Designing a minibinder against TsaE

The target is the tRNA threonylcarbamoyladenosine biosynthesis protein TsaE, from Pseudomonadota.

Target sequence: MSVFDDTRKPFLPDEAATLALGAALARELRPGMVVFLEGDLGAGKTTLTRGLLHALGHTGRVKSPTYTLVEPYTVSNLYLYHFDLYRFHDPMEWEDAGFRDYFNPESICLIEWADKAEGLLPAPDLLIRLVPEGQGRRAEIVAATPLGTECLARLALN

Starting binder sequence: SLEETIDRFSLYLNDIDFDPDEPLTDDEYIHLIDYFVDYLHNKGVKITKEELIIILITVIIRRRR

Co-folded model of the target and the binder:
């Protein structure tokens, strides 16, 4: 694996492939990591999160927390926080809810619509952008930190 | 266009794993409708909640083969 490979772009032909990418991430993400999930409404961000959480042993439904902004999960002895910031607009709510504390060395954070909280979030380790391509999706995975680079190198794609 | 709106809504329902045979609670339906209305208004598409409810029903019928 090359030190210069900070980007991988697997093609996801269908929903099962998106779920499988989530499952692959589940095996390689480590406590302390922050992942931004980018893409338009319906691009597969929550589907990817569902695949990840199911691979970690979560058996229930996985919905995006559009009103609560964050949904906590404790799976496989990991603390994982799934954010959907689409409706976020009040920096005081960020402070009052204590969201800063969710980003710590023991947690994994998956953030949908991170641009809505620009300036309030820590830097991501991975950015995953889902873009329509033909009948499927292209997942652009960018490592932005040494932890992200190590994770991306181990990630089984194809 | 109306067809583009239906298509986007269908993609959204797929992403949240919507199951037409396992109904959401009334509050969940309200939140889903409000969320999508806000999305469309941010894109400059004017739509009422009543119109979107009709679209939701249309999508549900199409999914129940």
């Amino acid at each position: 694996m090359s030190v210069f490979d900070d980007t991988r772009k697997p093609f996801l032909p269908d929903e099962a492939a998106t779920l499988a990418l989530g499952a692959a991430l589940a095996r390689e993400l480590r406590p302390g990591m922050v992942v931004f999930l980018e893409g338009d409404l319906g691009a597969g961000k929550t589907t990817l999160t569902r695949g990840l959480l199911h691979a970690l042993g979560h058996t229930g439904r996985v919905k995006s927390p559009t009103y609560t902004l964050v949904e906590p999960y404790t799976v496989s002895n990991l603390y994982l926080y799934h954010f959907d910031l689409y409706r976020f607009h009040d920096p005081m709510e960020w402070e009052d809810a204590g969201f800063r504390d969710y980003f710590n060395p023991e947690s994994i954070c998956l953030i949908e619509w991170a641009d809505k909280a620009e300036g309030l979030l820590p830097a991501p380790d991975l950015l995953i952008r889902l873009v329509p391509e033909g009948q499927g999706r292209r997942a652009e995975i960018v490592a932005a930190t040494p932890l992200g680079t190590e994770c991306l190198a181990r990630l089984a794609l194809n | 266009s109306l067809e583009e709106t239906i298509d986007r809504f269908s993609l959204y329902l797929n992403d949240i794993d919507f199951d037409p045979d396992e109904p959401l609670t009334d509050d969940e339906y309200i939140h889903l409708i409000d969320y999508f209305v806000d999305y469309l208004h941010n894109k400059g598409v004017k739509i009422t909640k009543e119109e979107l409810i009709i679209i939701l029903i249309t999508v549900i019928i199409r999914r129940r083969r």

All structures and binding effects here are computed estimates that only experiments could confirm.

Problem. If the binder carried D19S and E28M, would it be predicted to hold the target more firmly than the starting design?

Solution. No, less firmly. Binder E28, in the second helix, forms a salt bridge with target K63, which uncharged methionine cannot replace. D19, in the loop between the helices, has no steady contact. The variant cannot be placed reliably on the target, and either mutation could be responsible.

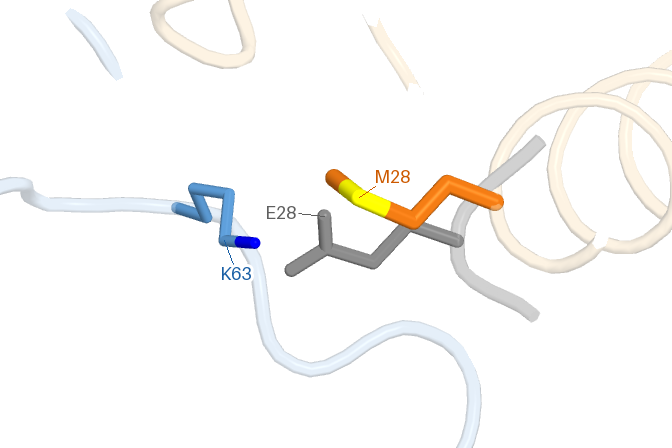
E28M beside target K63, with the old side chain gray, the new one orange and the target blue. In every panel, a dashed line is a polar contact in that particular model; the text counts only contacts that most of the models share.

Problem. Is E28Y predicted to help or hurt?

Solution. Neither. Tyrosine also gives up the charge that pairs with target K63, so that salt bridge appears dispensable, although the variant's binding geometry is uncertain. The starting design remains the current lead.

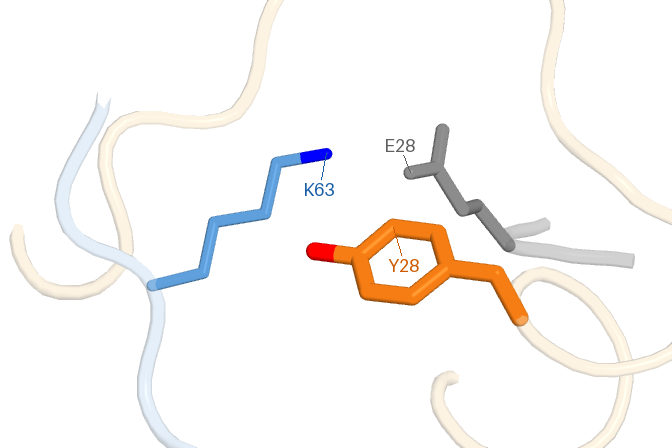
E28Y beside target K63.

Problem. Do E22P and K43Q give better predicted affinity than the current lead has?

Solution. No, poorer affinity. Binder K43, in the second helix, pairs with target D40, and glutamine lacks its positive charge. E22 has no steady partner, but proline could restrict the loop it sits in. Both are plausible costs, and with no dependable model of the complex, neither can be singled out.

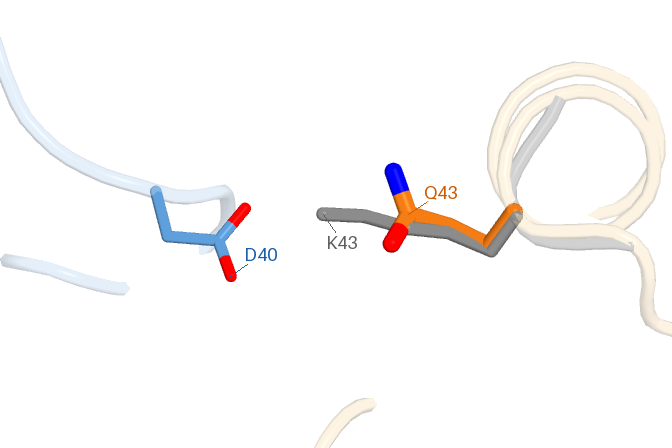
K43Q beside target D40.

Problem. Should the Y39F variant be considered a predicted downgrade from the current lead?

Solution. Yes, a downgrade. Binder Y39, in the second helix, hydrogen bonds to target D40 and rests against target D40, L41 and Y86. Phenylalanine keeps the ring but drops the hydroxyl, suggesting that the polar tip is useful in this setting. Where the new ring lies is unresolved.

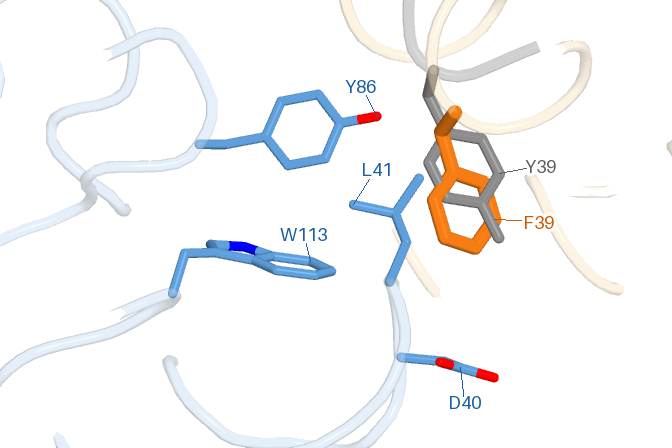
Y39F among target D40, L41, Y86 and W113.

Problem. By the best estimate, does N14T strengthen, weaken or preserve binding?

Solution. It preserves it, by this estimate. Binder N14, in the first helix, only grazes target E15, T47 and R50. Threonine's contacts are uncertain, but exchanging one small polar residue for another at the rim plausibly changes little. The current lead keeps N14.

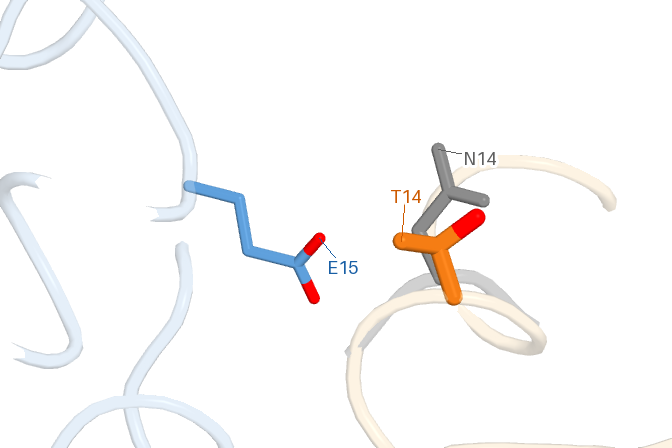
N14T near target E15.

Problem. Would the D15L variant be expected to outcompete the current lead for the target?

Solution. No, plausibly it would lose. Binder D15, in the first helix, nestles against target G42, G44 and T46 and hydrogen bonds to the backbone of target T46 and T47 and to the T47 side chain. This stretch is TsaE's phosphate-binding loop, whose backbone amides suit a negative group. Leucine's side chain cannot accept hydrogen bonds, which probably explains the loss, and no clear binding arrangement emerges.

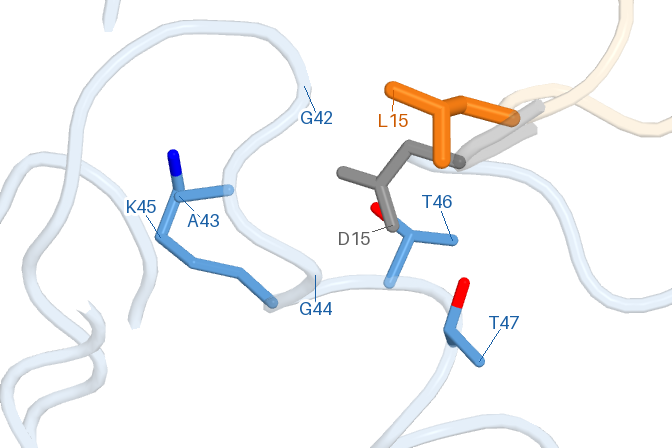
D15L beside target G42 through T47.

Problem. With R8G and Y12I, would the modelled binder grip the target more firmly?

Solution. No, less firmly. In the binder's first helix, R8 forms a salt bridge with target D40 and hydrogen bonds to the backbone of target L41, while both R8 and Y12 lean on that leucine. Glycine removes the arginine side chain and may loosen the helix, and isoleucine removes an aromatic face. The variant's placement is doubtful, and the two effects cannot be separated.

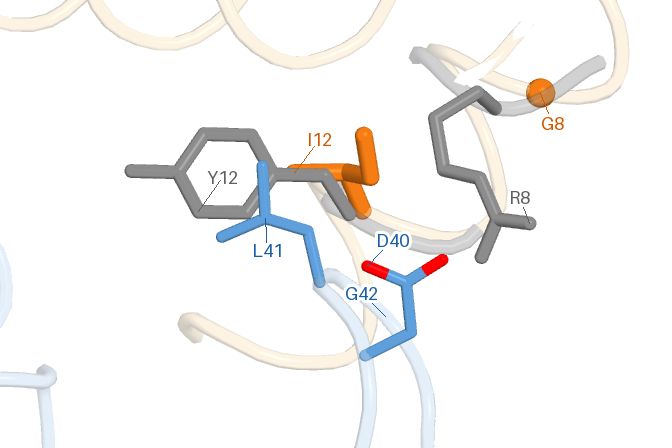
R8G and Y12I near target D40, L41 and G42.

Problem. Do F18D and Y39N together help or hurt predicted binding?

Solution. Neither. Binder F18, in the loop, only brushes target R61, and D18 sits near the like charge of target E15. N39 loses tyrosine's hydrogen bond to target D40 but still touches target L41 and makes a backbone hydrogen bond to target Y86.

Elsewhere, binder I16 gains contacts with target R50 and S64, and binder D17 pairs with target R61, while binder R8 and L11 slip away from target L41 and G42. Gains and losses may cancel, so Y39 is not indispensable in every setting. The current lead is unchanged.

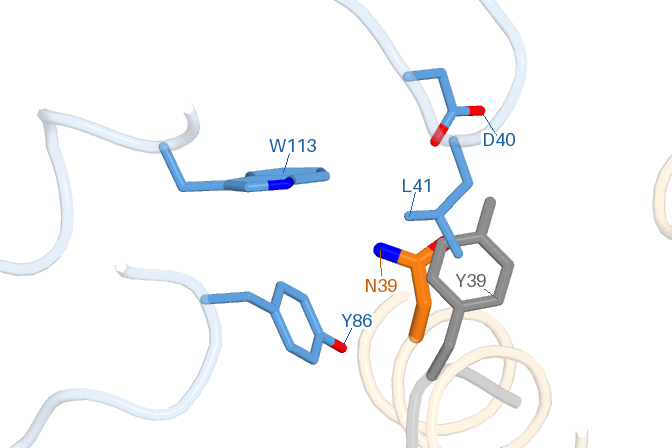
Y39N among target D40, L41, Y86 and W113.

Problem. Do L24Y and Y39V give this binder better computed affinity than the current lead has?

Solution. No, poorer affinity. Binder L24, in the loop, makes only glancing contact with target R61. Valine at 39 has neither tyrosine's reach toward target D40, L41 and Y86 nor a polar group, and it suits helices poorly. That may be the cost, but the complex is poorly defined and L24Y could contribute.

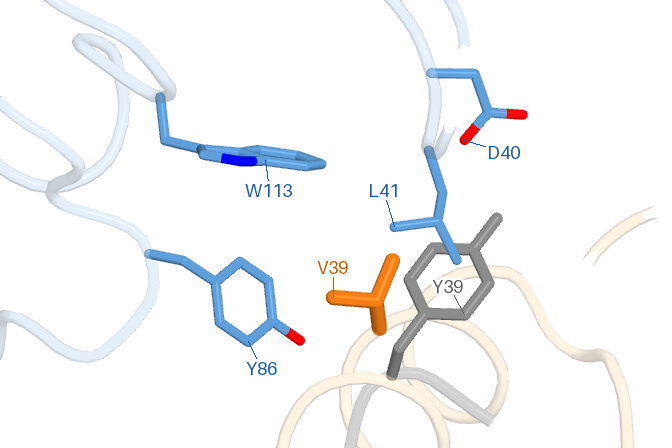
Y39V among target D40, L41, Y86 and W113.

Problem. Is the D7N variant a predicted step down from the current lead?

Solution. No, essentially a lateral move. Position 7, in the binder's first helix, makes no lasting target contact as either aspartate or asparagine, so its charge seems to matter little. The starting design stays in place.

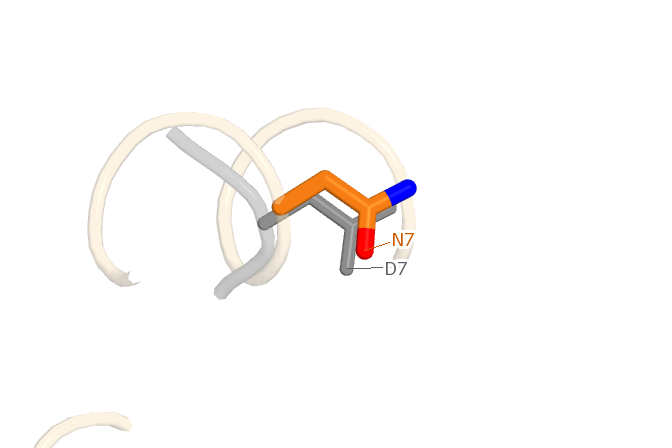
D7N, with no target residue close enough to draw.

Problem. Is N14L estimated to strengthen, weaken or preserve binding?

Solution. It weakens it, by this estimate. Binder N14 only skims target E15, T47 and R50, so lost contacts hardly explain the result, and leucine's position is uncertain. Since threonine is tolerated, this polar rim may simply be a poor home for a larger hydrophobic side chain.

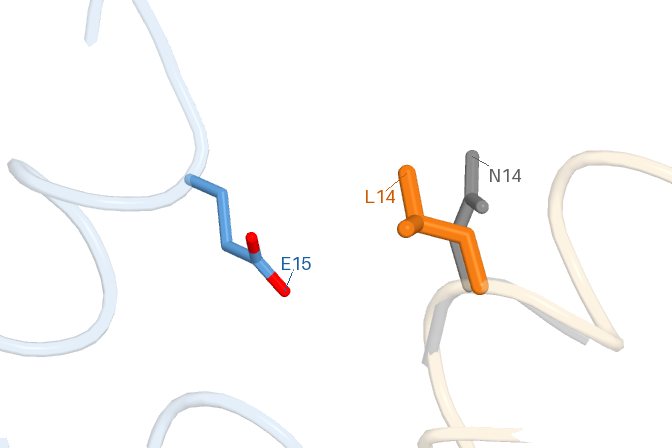
N14L near target E15.

Problem. Would a variant with F18P and L32Y be expected to beat the current lead in competition for the target?

Solution. Yes, plausibly it would, by a wide margin. Where binder F18 only brushes target R61, P18 settles against target R50. In the second helix, L32 has no steady contact and Y32 just reaches target K63. Binder I16 now meets target S64, and binder D17 leaves target R50 to pair with target R61. Binder R8 loses its hydrogen bond to the target L41 backbone, and binder L11 leaves target G42.

Proline may hold the loop in a shape that suits this basic surface, although neither mutation is tested alone. Both are carried forward in the new current lead.

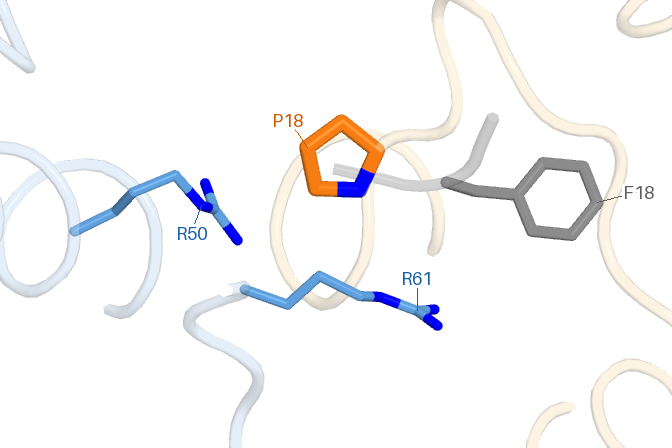
F18P beside target R50 and R61.

Problem. If I16V and D19Y were added, would the binder be predicted to hold on more firmly?

Solution. Yes, more firmly. At the end of the binder's first helix, I16 touches target S64 and makes a backbone hydrogen bond to target R50. The smaller V16 keeps touching S64 and bonds backbone to backbone with it instead. Binder D19 has no steady partner, whereas Y19 lies along target R61, V62 and K63 and hydrogen bonds to target R50 and the V62 backbone.

Binder D17 gains a salt bridge with target K63, and binder E22 takes over from E28 in pairing with target R61. Tyrosine's broad ring and hydroxyl seem well suited to this patch, but the credit belongs to the pair. Both mutations join the current lead.

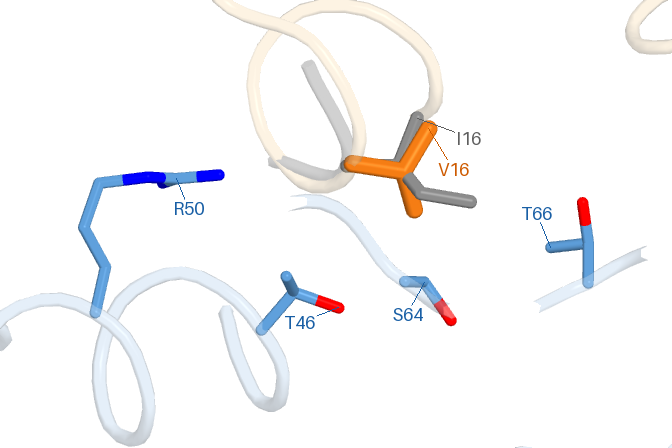
I16V among target T46, R50, S64 and T66.

Problem. In the prediction, do D17E and Y39F help or hurt?

Solution. They hurt, badly. Binder D17 forms a salt bridge with target K63, while the longer E17 still touches K63 but pairs with target R61. Binder Y19 also loses contact with K63. Binder Y39 here rests on target L41, Y86 and W113, and F39 on target D40, L41 and Y86.

New interactions, including one between binder D34 and target R87, do not compensate. The loop may need aspartate's shorter reach, but Y39F is unfavorable alone in the starting design and could account for much of the drop.

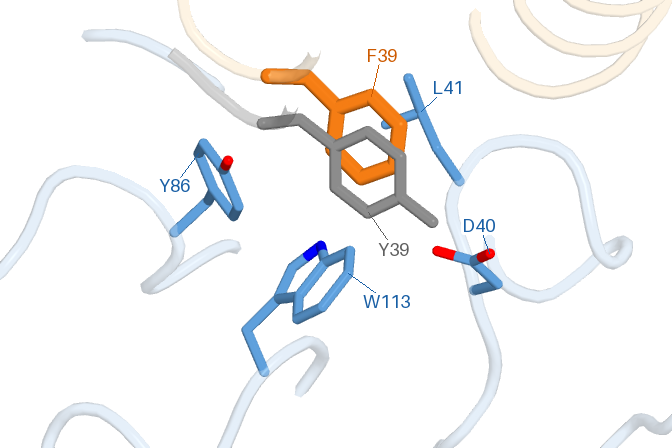
Y39F among target D40, L41, Y86 and W113.

Problem. Do L11G and D17R give better predicted affinity than the current lead has?

Solution. No, far poorer affinity. Arginine puts a positive charge where binder D17 pairs with target K63, so repulsion is plausible. Binder L11 only grazes target G42 and R137, but glycine could destabilize the first helix. The variant has no reliable placement, leaving both explanations open.

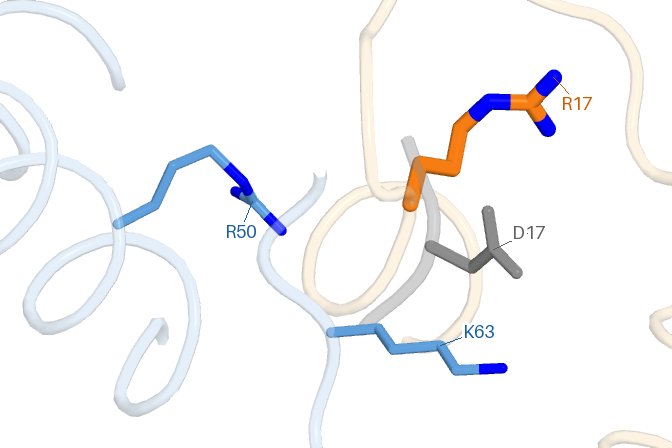
D17R near target R50 and K63.

Problem. Does the Y12F variant count as a predicted downgrade from the current lead?

Solution. No, an upgrade. Binder F12 sits against target L41 just as Y12 does, and the hydroxyl it lacks has no target partner. A purely hydrophobic ring may suit the leucine better. The only other change is a lost backbone hydrogen bond from binder D34 to target R87, so the contacts do not directly explain the gain. Y12F is carried forward.

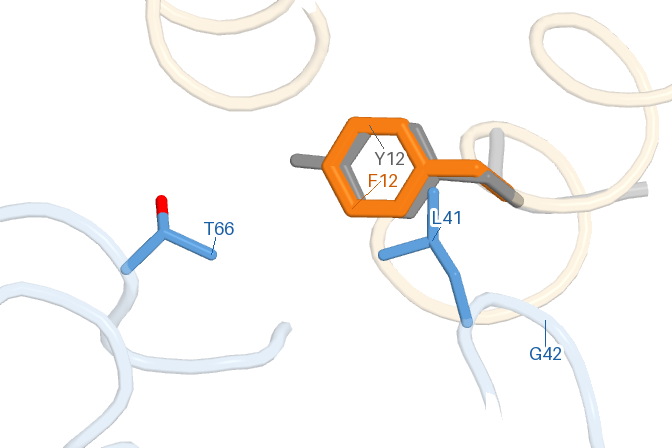
Y12F near target L41, G42 and T66.

Problem. What is the estimate for L11I: does it strengthen, weaken or preserve binding?

Solution. It preserves it, by this estimate. Binder L11 lightly touches target G42 and R137, and I11 fits more closely against G42. Binder D38 trades its salt bridge with target R87 for a hydrogen bond to target Y86. These similar hydrophobic residues appear interchangeable here, and the current lead keeps L11.

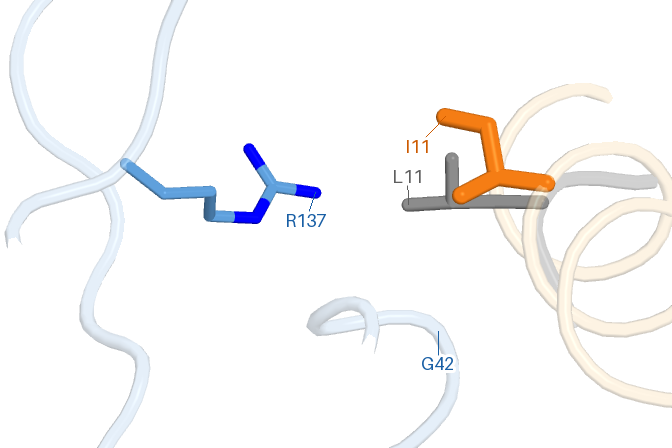
L11I near target G42 and R137.

Problem. Would a variant with D17H and Y39F be expected to outcompete the current lead?

Solution. No, plausibly it would lose heavily. Binder H17 still touches target K63 but lacks aspartate's salt bridge. F39 stays against target D40, L41 and Y86, adding contact with target W113 and a backbone hydrogen bond to Y86, but loses the hydrogen bond to D40. Binder Y35 leaves target D84, and binder D38 switches from target R87 to Y86. Nonpolar contact apparently fails to replace the polar interactions, though each mutation's share is unknown.

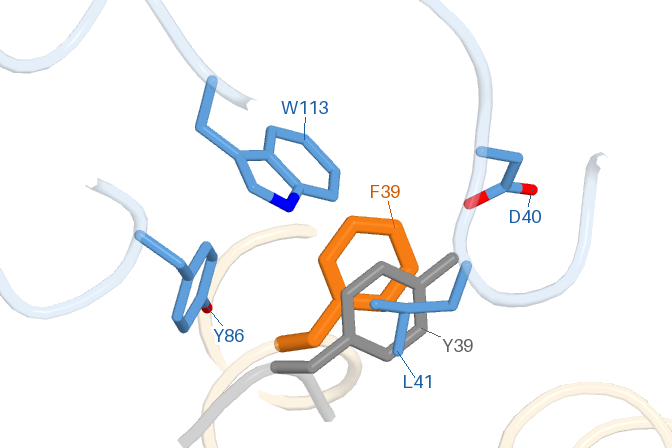
Y39F among target D40, L41, Y86 and W113.

Problem. With N14D, would the modelled binder hold the target more firmly?

Solution. No, about as firmly as before. Binder N14 skims target T47 and R50, and D14 only brushes R50 without forming a salt bridge. Binder D38 again exchanges target R87 for Y86. Like threonine, aspartate is small and polar, which seems sufficient at this rim. The current lead keeps N14.

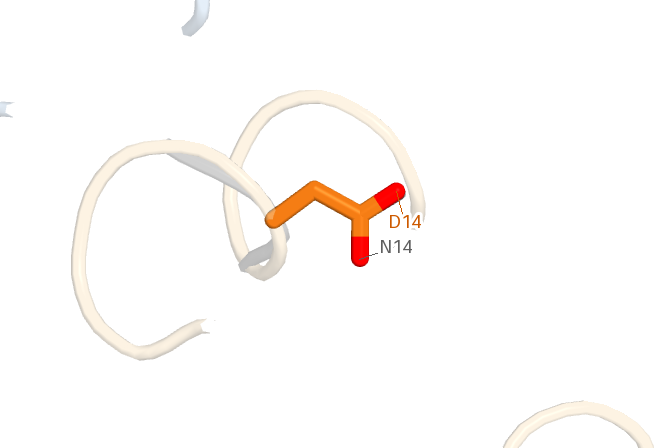
N14D, with no target residue close enough to draw.

The best design overall carries Y12F, I16V, F18P, D19Y and L32Y. It is predicted to bind far better than the starting design, and its interface is modelled with confidence.

Final binder sequence: SLEETIDRFSLFLNDVDPYPDEPLTDDEYIHYIDYFVDYLHNKGVKITKEELIIILITVIIRRRR

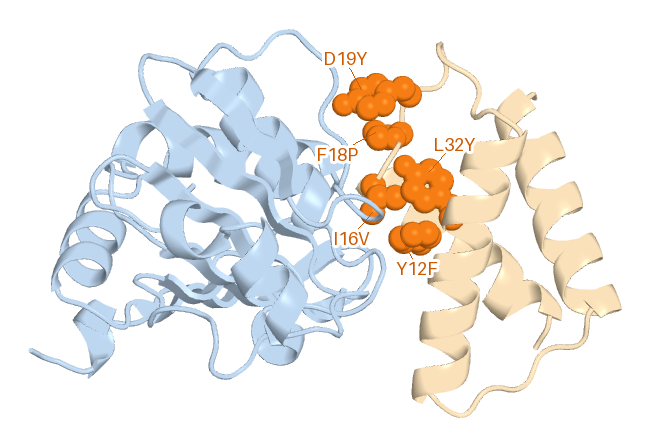
The whole final complex, with the target pale blue, the binder pale orange and side chains that differ from the start as orange spheres.

The predictions favor an aspartate at binder position 15, hydrogen bonded into the target's G44 to T47 stretch. Around target L41 they favor aromatic binder residues: phenylalanine at 12, with Y35, F36 and Y39. Binder R8 and the Y39 hydroxyl engage target D40. Binder H31 meets target T66 and Y67, Y35 hydrogen bonds to target D84 and W113, N42 bonds to target Y86, and D34 and D38 pair with target R87, although several of these contacts are never tested by mutation.

Along target R50 and R61 to S64, the predictions favor a binder segment with compact V16, rigid P18 and aromatic Y19, plus acidic D17, D21 and E22 to meet the target's positive charges. The support for V16 and Y19 comes as a pair, as does that for P18 and Y32.

Binder positions 7, 11, 14 and 28 tolerate some substitutions without predicted gain. The predictions argue against leucine at 14 or 15 and phenylalanine at 39. Less directly, because these mutations come only in pairs, they discourage glycine in the first helix, removing the charge of K43 and replacing D17.